The target is a bacterial YCII-related domain-containing protein. The site of interest runs along a helix that mixes hydrophobic and charged side chains, and extends onto neighboring strands and loops. The binder is a nanobody, which reaches it with three loops, CDR1, CDR2 and CDR3. Every structure here is a computed model, and every binding outcome is a prediction drawn from such models rather than a measurement.

Target sequence: MSQRIAYVYFMDDKPQQIAEQIAAHIDYWKTAELSNYEGGPFSDHSGGLILFDAEDLENAQQIVEQDPFQKYQLLHCHRLKVWLPE

Starting nanobody: QVKLEESGGGSVQAGGSLRLSCAASGHIRIAVDWGWFRQVPGKEREGVARIYIFGGGTWYADSVRDRFTISQDNAKNTVYLQMNSLKLEDTAIYYCTLGIVVFGERPKTKTVWGQGTQVTVSS

Residues are numbered straight along each chain, with no antibody scheme. At the outset, CDR1 rests Val32 against the target's Ala19 and Ile22 and Ile30 against its Ile26, while the binder's Arg29 sits near the like-charged target Lys30. CDR2 meets the start of the helix and the target's Pro41 and His45. CDR3 covers the target's Ala23, Ile26 and Asp27. Each round mutates the working design, meaning the best so far, and is judged against it.

Round 1 brings Tyr52Met, Phe54Leu and Gly55Ser to CDR2, and predicted binding comes out far weaker. In the working design, Tyr52 lies against the target's Pro15, Gln16 and Ala19, Phe54 nestles among its Ile22, Pro41 and His45, and the Gly55 backbone hydrogen-bonds to that histidine's backbone. The variant cannot be placed reliably on the target, so its contacts are unknown. Losing two aromatic rings is a plausible cause.

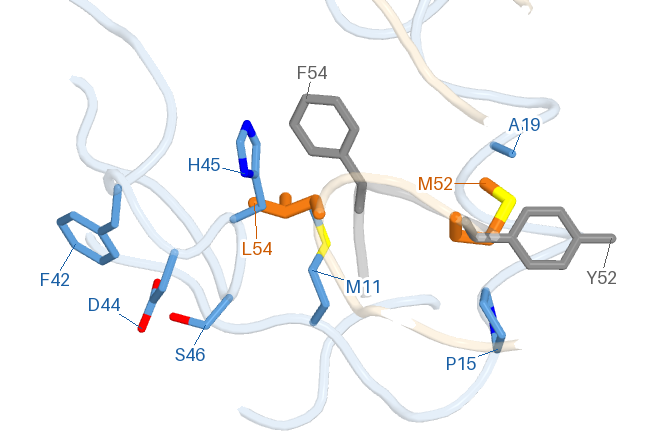
Phe54Leu and Tyr52Met laid onto the earlier pose near the target's Pro15, Ala19 and His45, with old side chains in gray, new ones in orange and target residues in blue. Throughout, dashed lines are the polar contacts of just the one model drawn; a bond that most other predictions lack is treated as absent in the text.

After round 2's Ile53His, Phe54Thr and Phe103Tyr, the binder is predicted to hold the target much more loosely. Originally Ile53 and Phe54 both lean on the target's His45, and Phe103, in CDR3, on its Ile26. All three become more polar, which may suit these packing roles poorly, but no dependable pose emerges to show it.

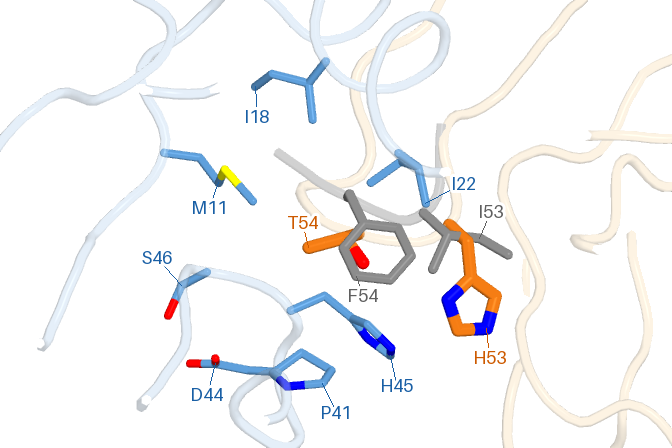
Phe54Thr and Ile53His on the earlier pose, beside the target's Ile22, Pro41 and His45.

In round 3, Tyr52Arg, Ile53Val and Thr109Lys sharply reduce predicted affinity. A flexible, charged chain replaces the ring at the start of the target's helix, and position 53 has less bulk to offer the target's His45. Thr109, in CDR3, only grazes the target's Ala23 to begin with. The variant's placement is uncertain, and the blame cannot be divided.

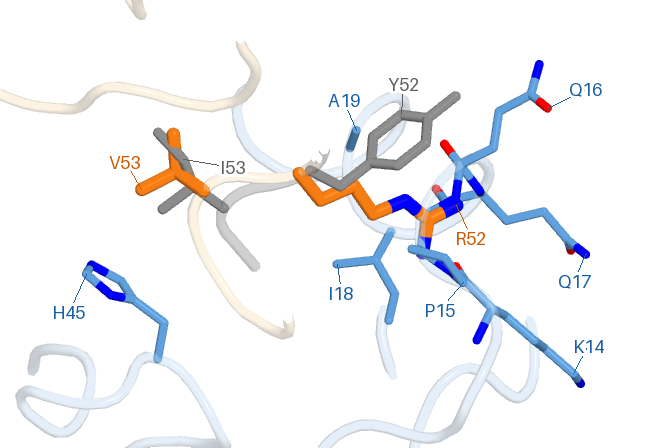
Tyr52Arg and Ile53Val overlaid on the earlier pose, with the target's Pro15, Gln16, Ala19 and His45.

With Tyr52His, Ile53Thr and Val101Leu in round 4, modeled binding falls far below the working design's. Histidine keeps a ring at 52, though a smaller, more polar one, and threonine puts a hydroxyl at 53. Leucine enlarges a CDR3 side chain that already reaches the target's Ile26. Each might disturb the fit, and the model settles on no clear arrangement.

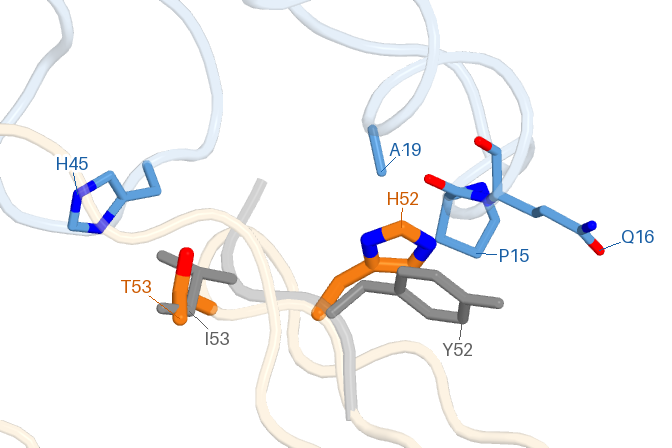
Tyr52His and Ile53Thr, set on the earlier pose by the target's Pro15, Gln16, Ala19 and His45.

After Tyr52Ile, Gly56Trp and Val101Arg in round 5, the expected grip is much looser. Gly56, in CDR2, has no lasting contact with the target, and tryptophan demands a lot of room there. Arginine brings a charge to where valine meets the target's hydrophobic Ile26, and the ring at 52 is gone too. Without a trustworthy pose, these remain suspects.

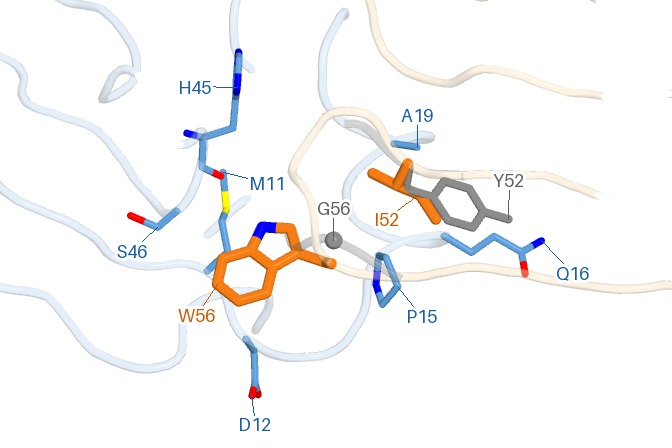
Tyr52Ile and Gly56Trp superimposed on the earlier pose, near the target's Pro15, Gln16 and His45.

Round 6's lone mutation, Val32Asp, greatly reduces predicted affinity. Valine sits against the target's Ala19 and Ile22, and the aspartate variant has no convincing pose. Here the loss belongs to one position. The likely reason is that a carboxylate pressed against those two hydrocarbon side chains would give up water and find no polar partner in return.

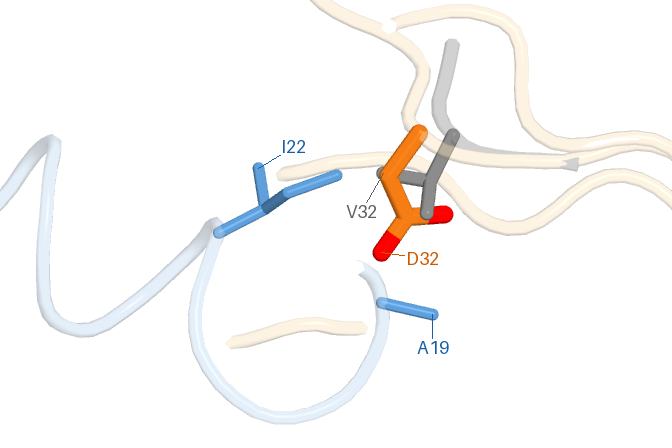
Val32Asp beside the target's Ala19 and Ile22.

With Lys108Thr in round 7, predicted binding is about equal to the working design's. This CDR3 position just brushes the target's Ala23, whether it holds lysine or threonine, so its length and charge seem to matter little. The working design keeps its lysine.

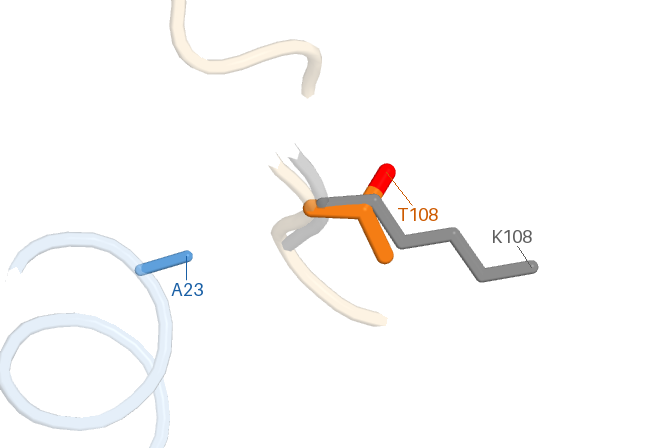
Lys108Thr next to the target's Ala23.

After round 8's Tyr52Val, Ile53Asn and Phe54Met, the modeled binder holds on far more loosely and has no well-defined position. Valine and methionine are hydrophobic, but neither has the flat face that the original rings present to the target's Pro15 and His45 respectively. Shape may matter as much as greasiness, although the polar asparagine at 53 could also be responsible.

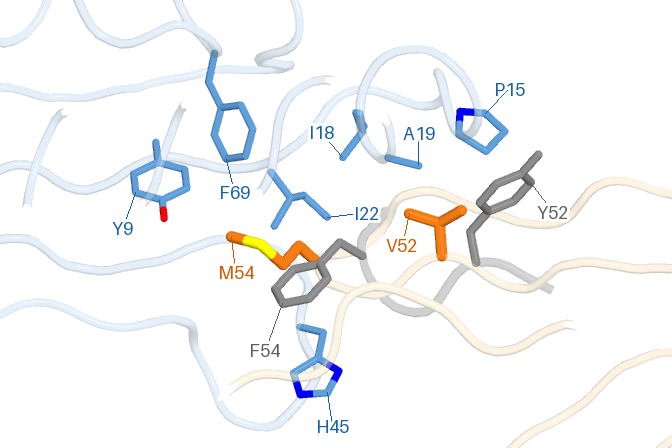
Phe54Met and Tyr52Val, with the target's Pro15, Ala19, Ile22 and His45.

Round 9's Phe54Tyr, Phe103Asp and Thr109Ile substitutions cut predicted affinity steeply. Tyrosine adds a hydroxyl to the ring beside the target's Ile22 and Pro41, and isoleucine alters a marginal contact. Aspartate is the most drastic change chemically, putting a charge where a ring covers the target's Ile26. No firm pose is available to confirm it as the cause.

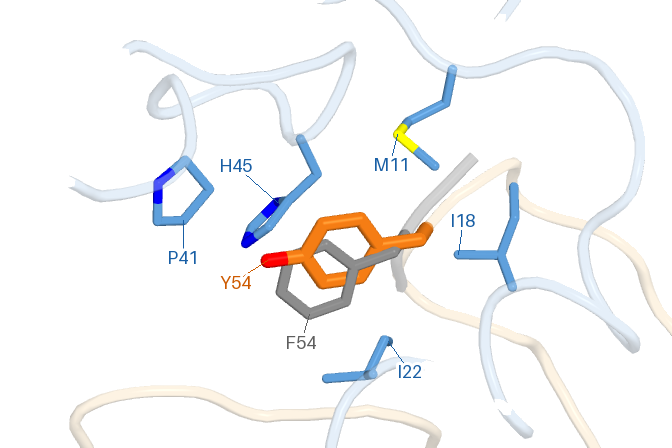
Phe54Tyr among the target's Met11, Ile18, Ile22, Pro41 and His45.

With Ile53Ser, Phe54Leu and Lys108Ile in round 10, computed binding is far weaker, and the complex is poorly defined. Both CDR2 side chains that lean on the target's His45 shrink. Since position 108 tolerates threonine, suspicion falls mainly on that pair, though isoleucine at 108 is untested alone.

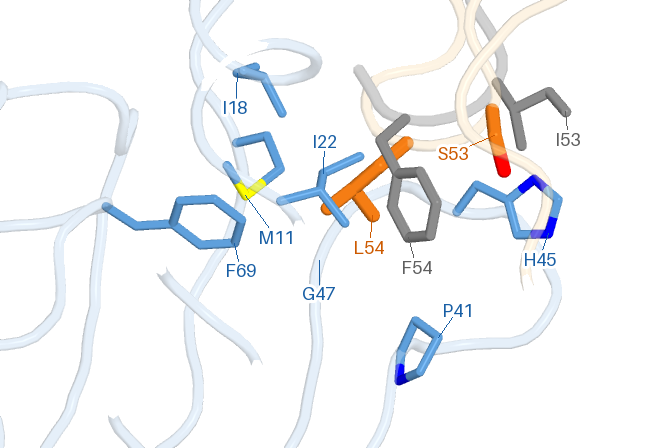
Phe54Leu and Ile53Ser near the target's Ile22, Pro41 and His45.

After Gly57Asn in round 11, the predicted hold is much looser, with no reliable pose. This CDR2 glycine hardly touches the target's Pro15, so its contacts do not explain the loss. Perhaps the loop needs a backbone shape that glycine adopts easily, or has no room for a side chain.

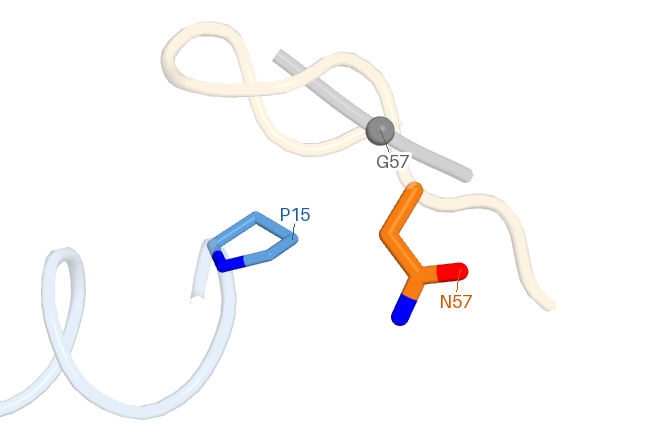
Gly57Asn close to the target's Pro15.

In round 12, Gly55Pro, Pro107Val and Lys110Glu enhance predicted affinity. Position 55 gives up its backbone hydrogen bond to the target's His45, and the proline ring settles against the target's Met11 and Pro15. In CDR3, Val107 keeps the old proline's packing on the target's Ala23, Ile26 and Asp27 and adds a backbone hydrogen bond to Asp27, plausibly because valine has the backbone NH that proline lacks. Position 110 stays clear of the target.

Elsewhere, the binder's Gly104 gains a backbone hydrogen bond to the target's Lys30, while the binder's Ile30 lets go of the target's Ile26. The credit is shared, and all three mutations enter the working design.

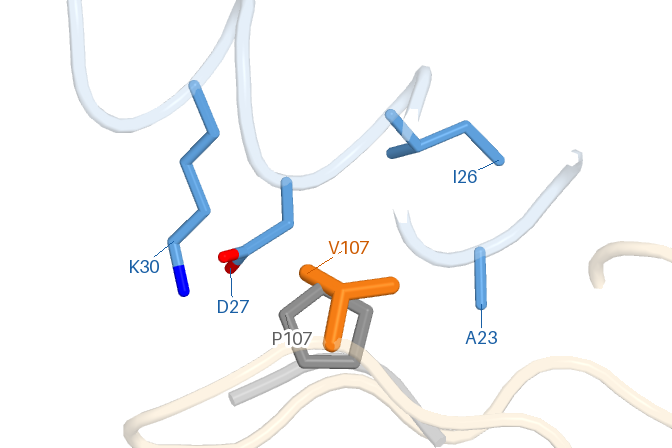
Pro107Val against the target's Ala23, Ile26, Asp27 and Lys30.

With Ile53Leu, Phe54Thr and Val107Glu in round 13, predicted binding comes out far weaker. Leu53 scarcely reaches the target's His45. Thr54 hydrogen-bonds to that histidine and touches the target's Ile18 and Ile22, but no longer its Pro41. Glu107 keeps the backbone hydrogen bond and forms a salt bridge with the target's Lys30, yet it loses the packing on Ala23 and Ile26 and sits near the negative Asp27. The new polar bonds apparently cannot pay for the lost packing and the charge repulsion.

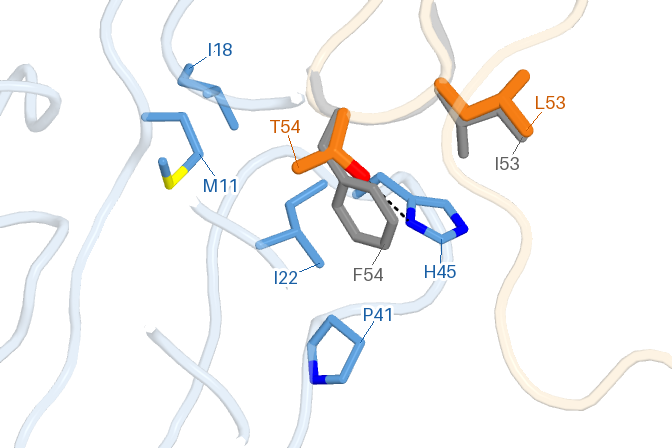
Phe54Thr and Ile53Leu, with the target's Ile18, Ile22, Pro41 and His45.

After Gly99Ala in round 14, the binder is predicted to hold the target more tightly. Neither residue at this CDR3 position makes a steady contact with the target, so the interface offers no explanation. Alanine restricts the backbone more than glycine does and may steady the loop. Ala99 is carried forward.

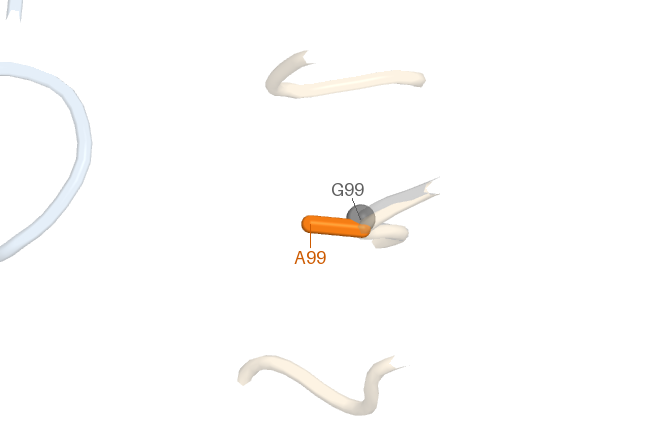
Gly99Ala, with no target residue close enough to draw.

Round 15's Pro55Tyr substitution reduces predicted affinity. Tyrosine keeps contact with the target's Met11 and trades Pro15 for Ile18 and His45. Other binder residues pay for it: Val32 leaves the target's Ile22, Ile53 its His45, and Phe54 its Pro41. The larger ring seems to nudge them out of place, so Pro55 stays.

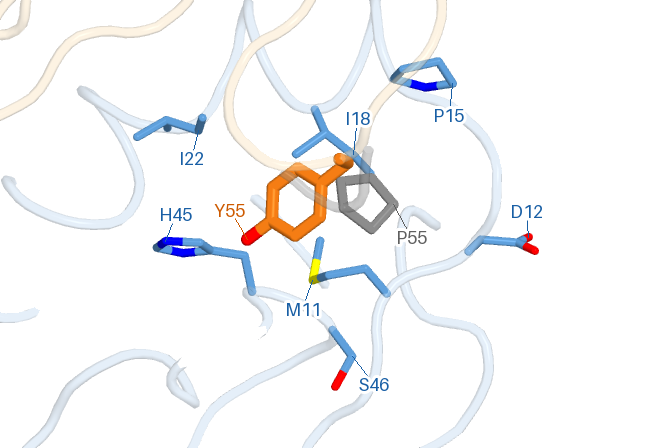
Pro55Tyr amid the target's Met11, Pro15, Ile18 and His45.

With Gly104Ser, Arg106Phe and Val107Gln in round 16, expected binding is much weaker. All three touch CDR3's polar anchors: the Gly104 backbone bond to the target's Lys30, the Arg106 salt bridge to its Asp27, and the Val107 backbone bond to that same aspartate. Phenylalanine cannot form the salt bridge, and glutamine is more polar than valine. What else changes is unknown, as the variant finds no secure pose.

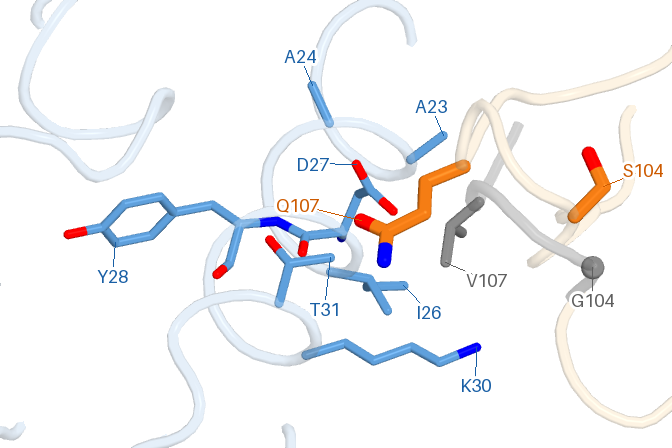
Val107Gln and Gly104Ser placed on the earlier pose, by the target's Ala23, Ile26, Asp27 and Lys30.

After Ala31Lys, Val32Ile and Asp33Thr in round 17, the modeled hold is tighter. In CDR1, position 31 stays off the target, Ile32 meets the target's Ala19 and Ile22 as valine did, and position 33 still only skims Ala19. The binder's Pro55 gains the target's Ile18, while Tyr52 slips off its Ala19. A fuller side chain at 32 or the removal of a nearby negative charge could help, but neither is isolated. All three join the working design.

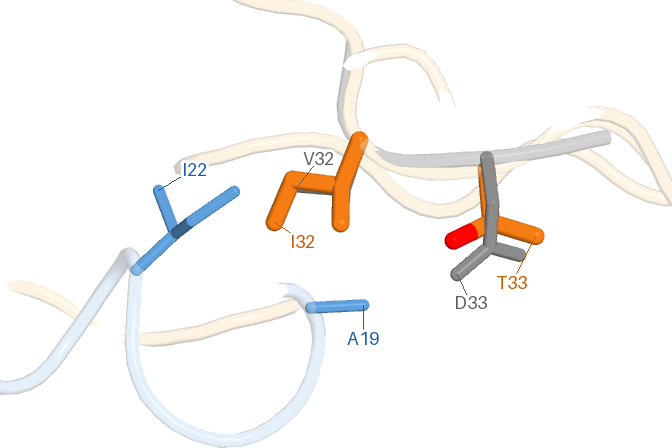
Val32Ile and Asp33Thr facing the target's Ala19 and Ile22.

In round 18, Ile32Ser greatly reduces predicted affinity and leaves no credible pose. Serine is small and polar, probably a poor replacement for isoleucine against the target's Ala19 and Ile22. Together with the aspartate result, this suggests that position 32 needs hydrophobic bulk, and that being uncharged is not enough.

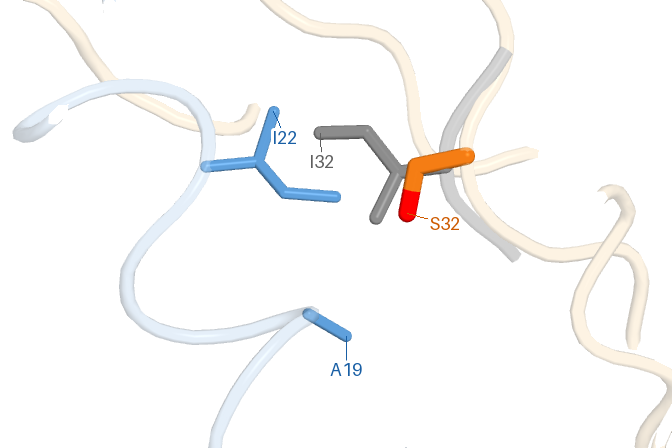
Ile32Ser laid onto the earlier pose, opposite the target's Ala19 and Ile22.

The best design overall is the one from round 17, carrying Ala31Lys, Val32Ile, Asp33Thr, Gly55Pro, Gly99Ala, Pro107Val and Lys110Glu. Its interface is modeled with confidence, and it is predicted to bind far better than the starting nanobody.

Final nanobody: QVKLEESGGGSVQAGGSLRLSCAASGHIRIKITWGWFRQVPGKEREGVARIYIFPGGTWYADSVRDRFTISQDNAKNTVYLQMNSLKLEDTAIYYCTLAIVVFGERVKTETVWGQGTQVTVSS

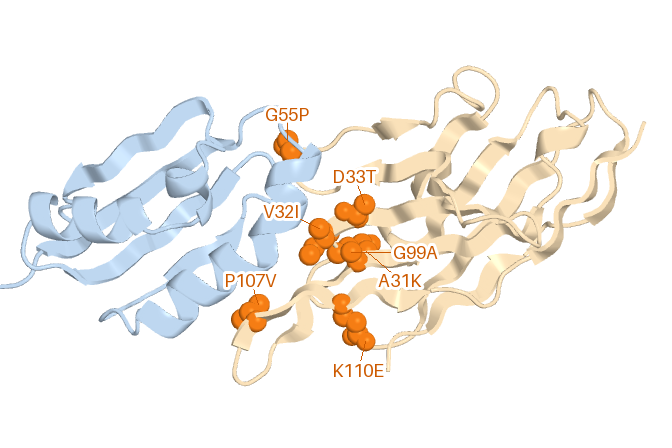
The whole final complex, with the target in pale blue, the binder in pale orange and side chains that differ from the start as orange spheres.

Against this target, the predictions favor close hydrophobic packing backed by a few polar anchors. Binder position 32 wants a branched hydrophobic side chain, isoleucine or valine, for the target's Ala19 and Ile22. In CDR2, the favored set is Tyr52 on the target's Pro15 and Gln16, Ile53 on its His45, and Phe54 among its Met11, Ile22, Pro41 and His45, although these three were only ever changed in combinations. A compact proline at 55 suits the target's Met11, Pro15 and Ile18.

In CDR3, the models favor hydrophobic Val101, Phe103 and Val107 around the target's Ile26, a positive Arg106 for its Asp27, and backbone hydrogen bonds from 107 to Asp27 and from Gly104 to the target's Lys30. Alanine is preferred to glycine at 99, away from the target. The predictions argue against polar or charged side chains at 32, a bulky ring at 55, asparagine in place of Gly57, and trading established packing for new polar bonds.